A phenylalanine sits midway along a helix of this target, an ACT domain-containing protein from Pelorhabdus rhamnosifermentans. Leucines and a proline extend the greasy surface around it, and a β-strand runs alongside. The binder is a 93-residue miniprotein. Every structure and binding effect here is computed, not measured.

The target's sequence is MKEQLCMIVENQPNVLLRVFRLLARYGLNVDSLSVISTPDRRLLEITLIAEEESVNQQLVKMLHKLIEVVEVKLTGNQVFQKI

The starting binder's sequence is SNNDDYGFIIPFEDLAHMANKKAGLELFGTYAAEVVKLKNQDLSPKEKKKKKKKLNKIFKKYMKKLKNVDDDDDEKQEELFQESSKELEEILQ

Structure prediction before any mutation:
């Protein structure tokens, strides 16, 4: 079963480093990952699709604690997308 | 320029072996940070494209190296992460 983790973060280099180092600590079983900036905006949308059991409440809490993270959303079951 | 690349998708095969390794997500984070820095630099579109190709080449190089590292070999993974970070950060100096 797949879960989509969507994060909205400030478009700053240090924010991306902090987010991905945190994600790395949790050993996610990731199927896909994208980073997209909004046009003319200061925000990035990070979308990660992973096995549901590898995305947990502790990770979400830790992501919310990052001051530069504007939003963290979990979207329910999703069809696995191939690149 | 401020209208450059907005993202990319990592192929599933490379993503699977990278995402199960701590250094893989850290490598991606460093690469993404340098792409954001490049986007914000006051450079011509041609120069940004040239530097983006260099960043992409380094990222692909280290993804391939990580593919050959065991998931539980933390020392080698950390070594590759440190090497890749140095090479990536040097592109925009």
């Amino acid at each position: 079963m797949k879960e989509q983790l969507c994060m909205i973060v400030e478009n700053q280099p240090n924010v991306l480093l902090r987010v991905f180092r945190l994600l790395a600590r949790y050993g996610l079983n990731v199927d896909s990952l994208s980073v997209i900036s909004t046009p003319d905006r200061r925000l990035l949308e990070i979308t990660l699709i992973a096995e549901e059991e590898s995305v947990n409440q502790q990770l979400v809490k830790m992501l919310h604690k990052l001051i530069e993270v504007v939003e963290v959303k979990l979207t329910g079951n999703q069809v696995f997308q191939k690149i | 320029s401020n209208n450059d690349d907005y993202g990319f998708i990592i192929p599933f095969e490379d993503l699977a072996h990278m995402a199960n390794k701590k250094a893989g997500l850290e490598l991606f984070g460093t690469y993404a940070a340098e792409v954001v820095k490049l986007k914000n630099q006051d450079l011509s579109p041609k120069e940004k494209k040239k530097k983006k190709k260099k960043l992409n080449k380094i990222f692909k190089k280290y993804m391939k190296k990580l593919k050959n590292v065991d998931d539980d070999d933390d020392e080698k993974q950390e070594e590759l992460f440190q090497e890749s970070s140095k090479e990536l950060e040097e592109i925009l100096q």

Initially, the binder's strand lies against target D31 and S34, while its first helix covers target P13, L17, F20 and A24. Each variant is built on the best design so far, the baseline, and compared with it. Replacements are always in the binder.

## Position 8

Would the F8I variant bind less well than the baseline? No, it is predicted to bind better, and it becomes the baseline. In the loop before the binder's strand, F8 only grazes target L33, S34 and V35. I8 packs on V35 and forms a backbone hydrogen bond with it. The smaller, β-branched side chain may suit strand pairing better.

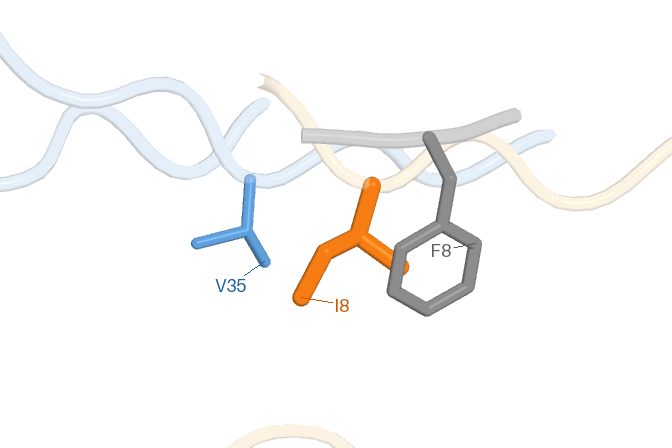
F8I beside target V35, with the old side chain gray, the new one orange and the target blue. Throughout, dashed lines are the polar contacts of just the one model drawn; the text goes by what most predictions agree on, which may be fewer bonds.

## Position 37

How does K37V change affinity? The prediction is that it drops, so K37 stays. This helix lysine packs on target P13, perhaps using the long hydrocarbon stem that valine lacks. The variant yields no reliable pose, so that explanation is tentative.

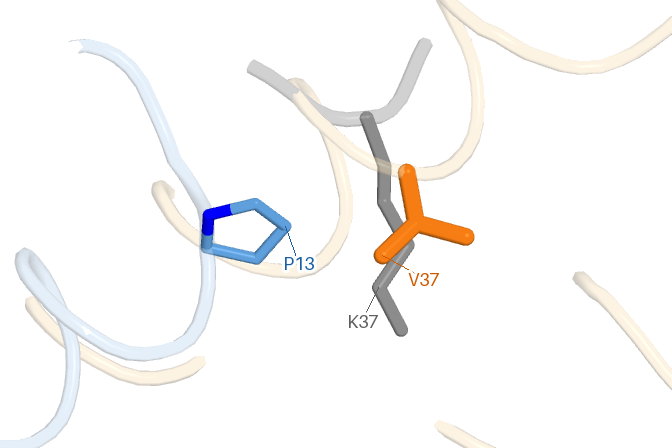
K37V with target P13.

## Position 16

Is A16S predicted to weaken binding? No, better binding is predicted, and the serine is kept. Loop residue A16 has no lasting contact, whereas S16 rests on target D31 and pairs with its backbone. Binder G7 and I9 also gain contacts with the target strand. Since the new bond uses backbone atoms, serine may help by favoring a suitable loop shape.

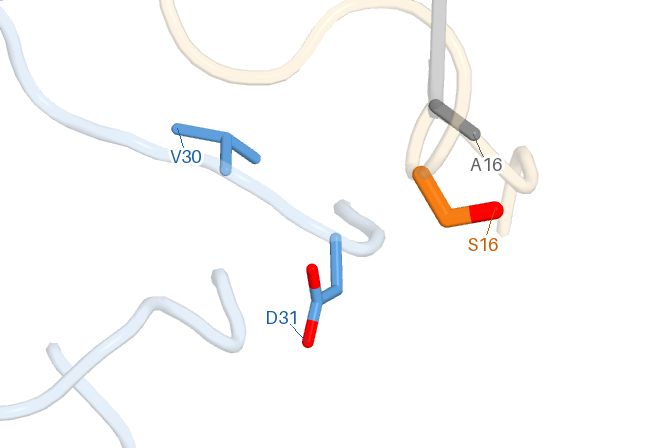
A16S with target V30 and D31.

## Positions 7, 12, 13 and 20

Would a variant with G7L, F12Y, E13D and N20D bind less well? Yes, far less well by prediction, and it is dropped. L7 packs on target I36 but loses glycine's hydrogen bonds to target S37. D13 gives up backbone pairing with target L33, Y12 moves from target S32 to D31, and D20 loses a faint touch on target N29. The pose shifts, suggesting disrupted strand pairing, though no single replacement can be blamed.

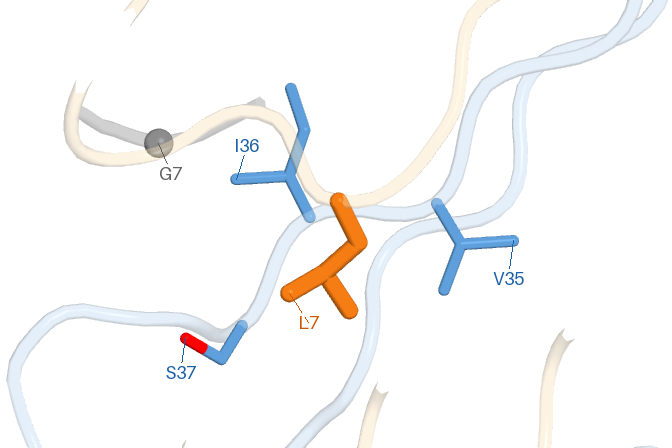
G7L with target V35, I36 and S37, the old binder overlaid on the new pose.

## Position 7

What does G7P alone do to affinity? It lowers predicted affinity sharply and is set aside. Glycine's hydrogen bonds to target S37 disappear, as does the pairing of binder I10 with target V35. Proline has no backbone NH to donate and restricts the loop's shape, which may be costly in this setting.

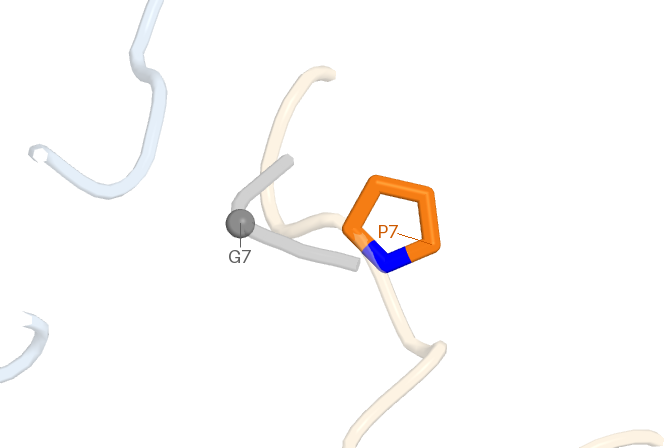
G7P, with the old binder overlaid on the new pose and no target residue near enough to draw.

## Positions 7, 11, 26 and 40

Are G7P, P11F, E26L and N40K together expected to weaken binding? No, better binding is expected, and all four enter the baseline. On the helix, L26 packs on target R21 and A24, which glutamate only brushed. K40 reaches target N11 and hydrogen-bonds to its backbone, where asparagine made no steady contact. P7 merely skims target S37, and F11, like the proline before it, skims target L33 and S34.

The helix contacts may offset the cost of P7, or removing the strand's proline may change how the chain settles. Evidently the effect of G7P alone does not forecast the effect of the group.

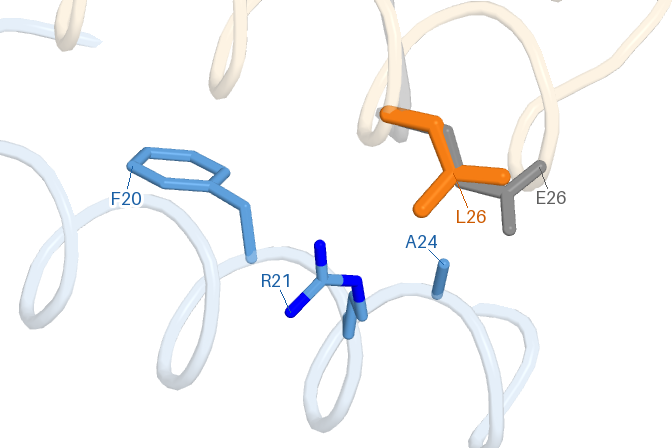
E26L with target F20, R21 and A24.

## Position 14

Would the D14G variant bind less well? No, its predicted binding is about the same, and D14 stays. At the end of the binder's strand, aspartate hardly meets target D31. Glycine pairs with that residue's backbone, and binder S16 with target V30. Added flexibility might cancel the benefit of those bonds.

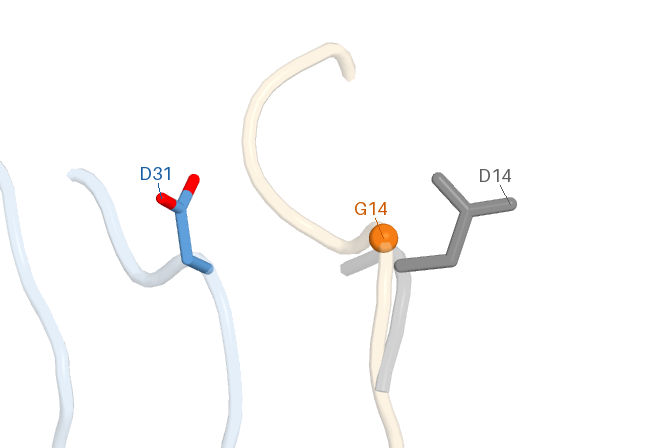
D14G with target D31.

## Positions 3, 28, 30 and 40

How do N3D, F28E, T30Y and K40T affect affinity? Predicted affinity falls steeply, and none is kept. Helix residue F28 packs on target F20, L33 and V35, while E28 holds none of them. T40 loses target N11, D3 loses a slight touch on target R41, and the helix lets go of target P13, although Y30 packs on target L17. Putting a charge against a hydrophobic patch is a plausible culprit, but it is not tested alone.

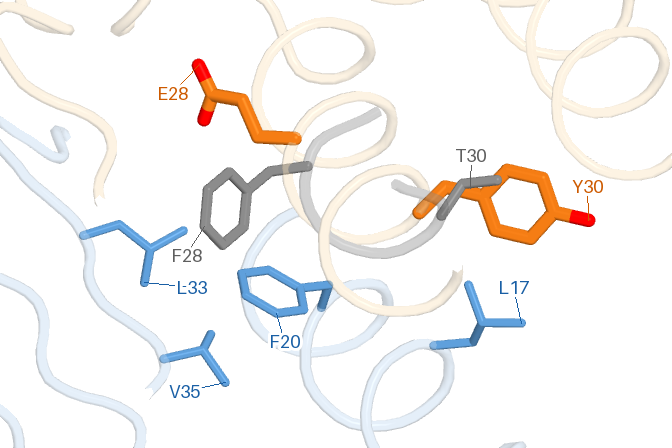
F28E and T30Y with target L17, F20, L33 and V35.

## Position 11

Would one predict a loss of binding from F11V? No, comparable binding is predicted, and the baseline keeps F11. Both side chains make only glancing contact with target L33 and S34, so the aromatic ring seems dispensable at this strand position.

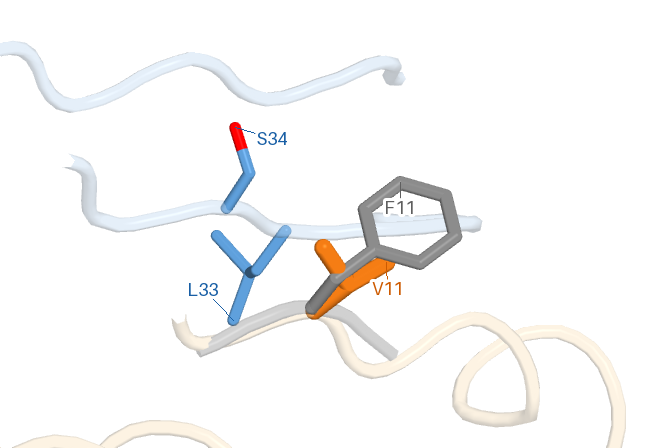
F11V with target L33 and S34.

## Position 33

Would the A33F variant bind less well? Yes, the predicted loss is large, so alanine remains. A33 packs on target P13 and L17, and phenylalanine adds target N14. More contact need not mean a better fit: the ring may be too bulky where the two helices approach.

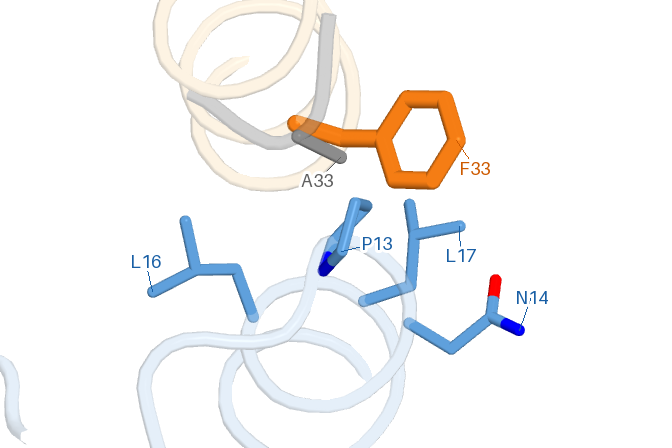
A33F with target P13, N14, L16 and L17.

## Position 71

How does D71V change affinity? It raises the computed affinity and joins the baseline. Neither residue at this loop position holds the target. Elsewhere, binder P7 gains a backbone hydrogen bond to target N11, and binder K21 packs on target V30. Any effect seems indirect, and the contacts do not reveal its cause.

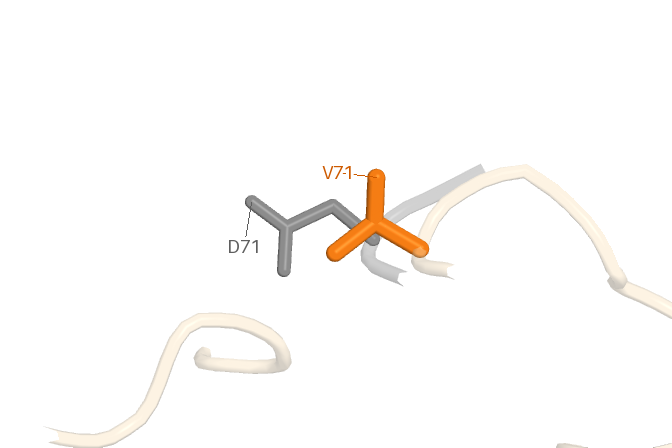
D71V, with no target residue near enough to draw.

## Position 14 on the current baseline

Is D14G now expected to weaken binding? Yes, the variant is predicted to bind less well, and D14 stays. Glycine again pairs with target D31, which aspartate only grazes. Binder I8 and I10 pair with target S37 and V35, but Y6 loses target R42 and P7 loses its bonds to target N11 and S37. The replacement was neutral earlier, so its cost may lie in disturbing this baseline's loop contacts.

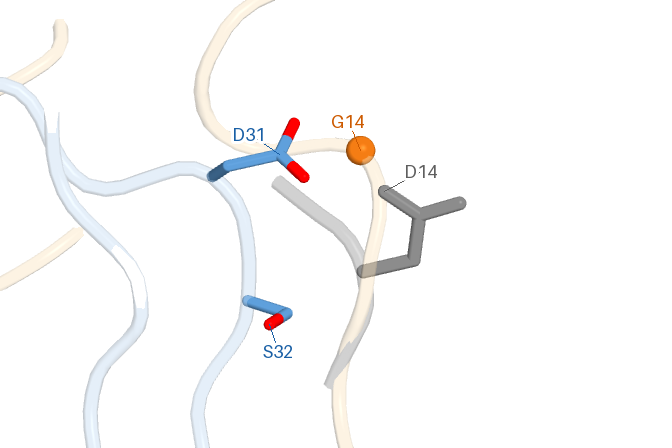
D14G with target D31 and S32.

## Position 12

Would the F12I variant bind less well? No, it is modelled to bind about as well, and is not adopted. Strand residue F12 packs on target S34 and I36, while isoleucine only brushes target L33 and S34. Binder P7 also loses its bond to target S37. The ring's packing apparently contributes little.

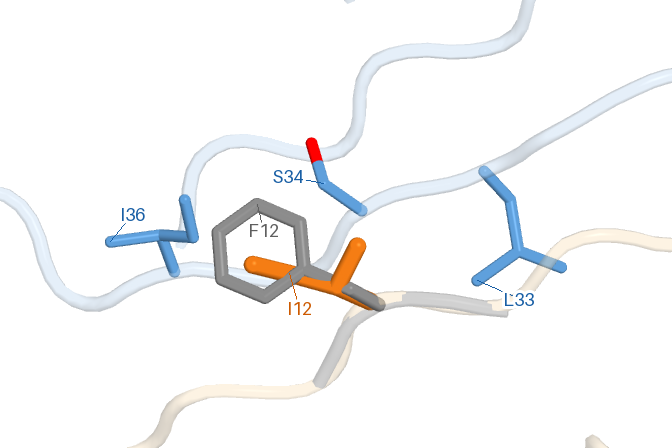
F12I with target L33, S34 and I36.

## Positions 6, 8, 14 and 30

What do Y6F, I8F, D14G and T30I do to affinity? Together they lower it in the prediction, and the baseline stands. F6 loses tyrosine's packing on target R41 and R42. F8 leaves target R41 for S37 and L44, taking over the S37 backbone pairing from binder I9. G14 pairs with target D31, and position 30 still hardly touches target L17. The strand seems to slip, but D14G is unfavorable alone here, so the others' roles are unclear.

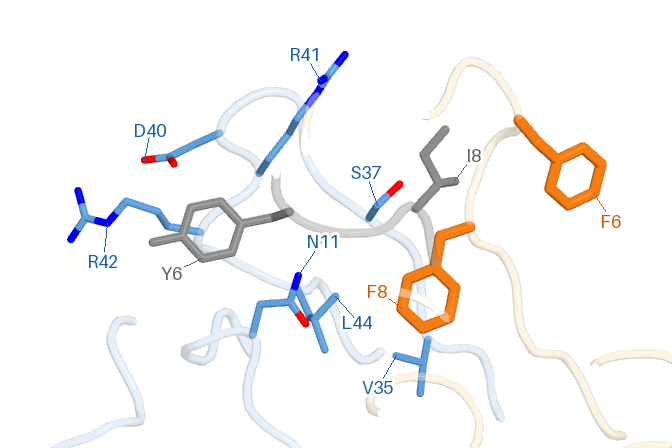
I8F and Y6F with target N11, V35, S37, D40, R41, R42 and L44.

## Position 32

Is A32L predicted to weaken binding? Yes, its computed affinity is lower, and A32 is retained. Alanine just reaches target L16, while leucine packs on target F20 and V35, the patch binder F28 already occupies. Binder Y6 loses target R42, and P7 loses target N11 and S37. Extra bulk between helix and strand may displace the loop.

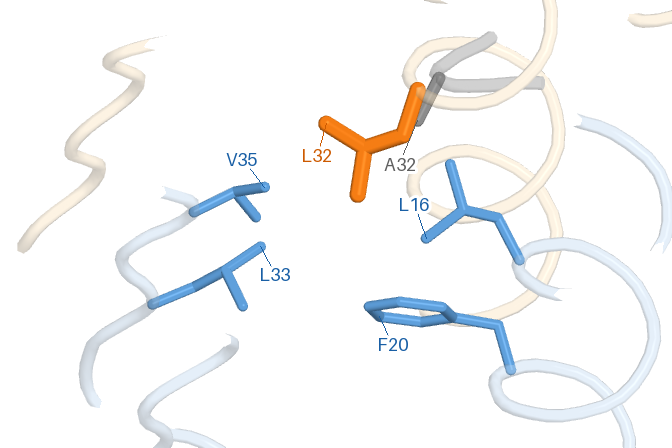
A32L with target L16, F20, L33 and V35.

## Positions 9, 11, 28 and 36

Would a variant with I9Y, F11K, F28W and V36I bind less well? Yes, much less well in the model, and it is discarded. Y9 trades bonds to target S37 and packing on L44 for contact with target I36. K11 rests on target S34, losing the V35 pairing that F11 makes in this baseline. W28 keeps target F20 and L33 but misses V35, while binder I36 adds target L16 to P13. Backbone pairing passes to binder I10 and F12, suggesting a less favorable strand alignment.

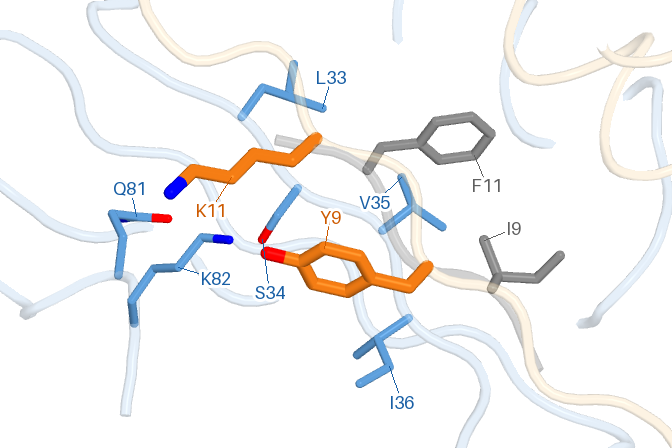
I9Y and F11K with target L33, S34, V35, I36, Q81 and K82, the old binder overlaid on the new pose.

## Position 13

How does E13K change affinity? Predicted affinity goes down, so glutamate stays. E13 packs on target L33 and pairs with its backbone, whereas lysine only skims target D31 and S32. Binder D5 gains a salt bridge to target R41, but Y6 loses both target arginines. Lost strand pairing may matter more than the charge reversal itself.

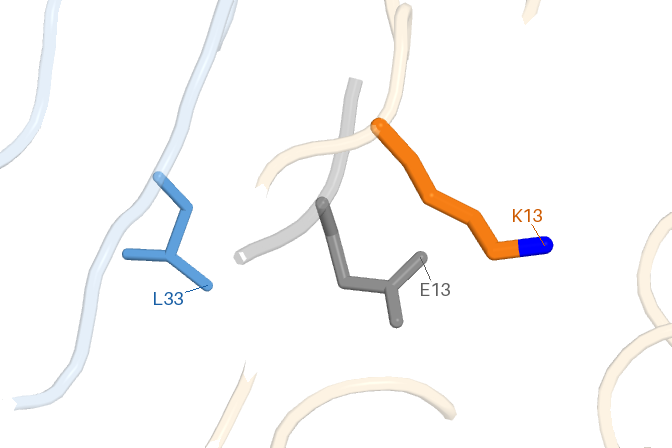
E13K with target L33.

## Position 10

Is I10V expected to weaken binding? Yes, the variant is modelled to bind less well, and I10 remains. Isoleucine scarcely touches target V35, while valine packs on it and pairs with its backbone. However, binder Y6 moves from target R41 and R42 to P39, and P7 loses target N11. Removing one methyl group seems enough to realign the strand at the loop's expense.

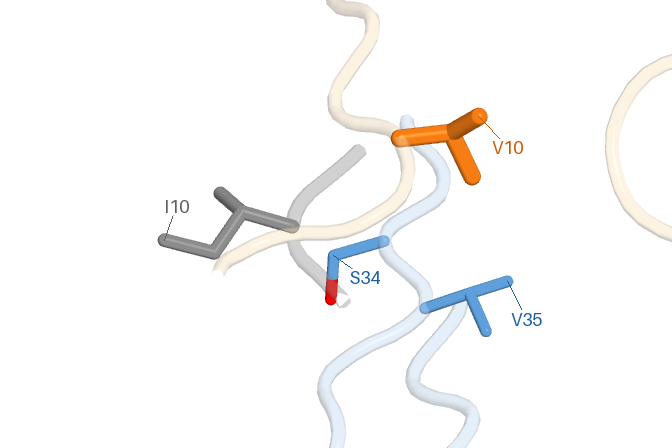
I10V with target S34 and V35, the old binder overlaid on the new pose.

## Positions 6, 26, 28 and 33

Would a variant with Y6W, L26W, F28S and A33I bind less well? Yes, far less well by prediction, and it is not kept. W6 loses target R41 and R42, W26 only grazes target R21, and S28 retains just a trace of contact with target L33. I33 moves from target P13 to L16 and L17. Serine probably leaves the hydrophobic patch uncovered, though the four effects cannot be separated.

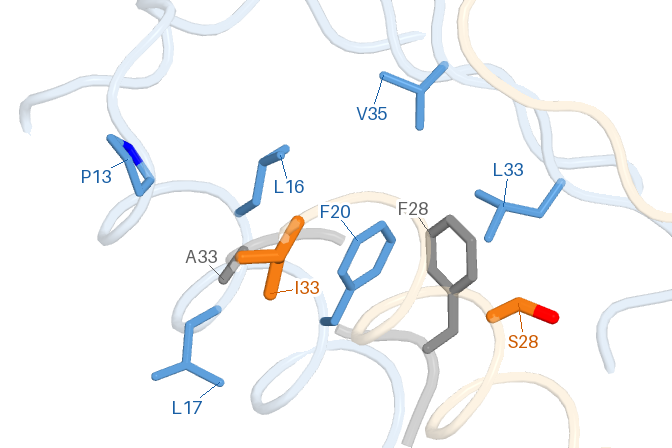
A33I and F28S with target P13, L16, L17, F20, L33 and V35.

## What this target wants

The best design carries G7P, F8I, P11F, A16S, E26L, N40K and D71V. It is predicted to bind far better than the start, with a confidently modelled interface.

Its sequence is SNNDDYPIIIFFEDLSHMANKKAGLLLFGTYAAEVVKLKKQDLSPKEKKKKKKKLNKIFKKYMKKLKNVDVDDDEKQEELFQESSKELEEILQ

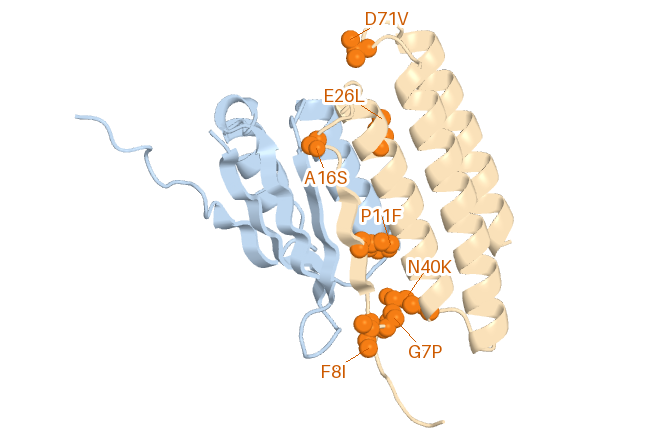
The final complex, with the target pale blue, the binder pale orange and the changed side chains as orange spheres.

The predictions favor a binder that pairs with the target's exposed strand: binder I9 with S37, F11 with V35, E13 with L33, and L15 and S16 with D31. Smaller hydrophobic side chains are tolerated at 11 and 12. Ahead of the strand, they favor Y6 against target R41 and R42, with P7's backbone reaching target N11, although that proline is only favorable in company.

On the helix, they favor hydrophobic L25, L26 and F28 over the patch around target F20, small alanines at 32 and 33, and long lysines at 37 and 40 reaching target P13 and N11. Every variant that replaces F28 fares far worse, though always alongside other replacements. They disfavor bulk at 32 and 33, and changes such as I10V, E13K or D14G that gain a contact while loosening the loop's hold on the target.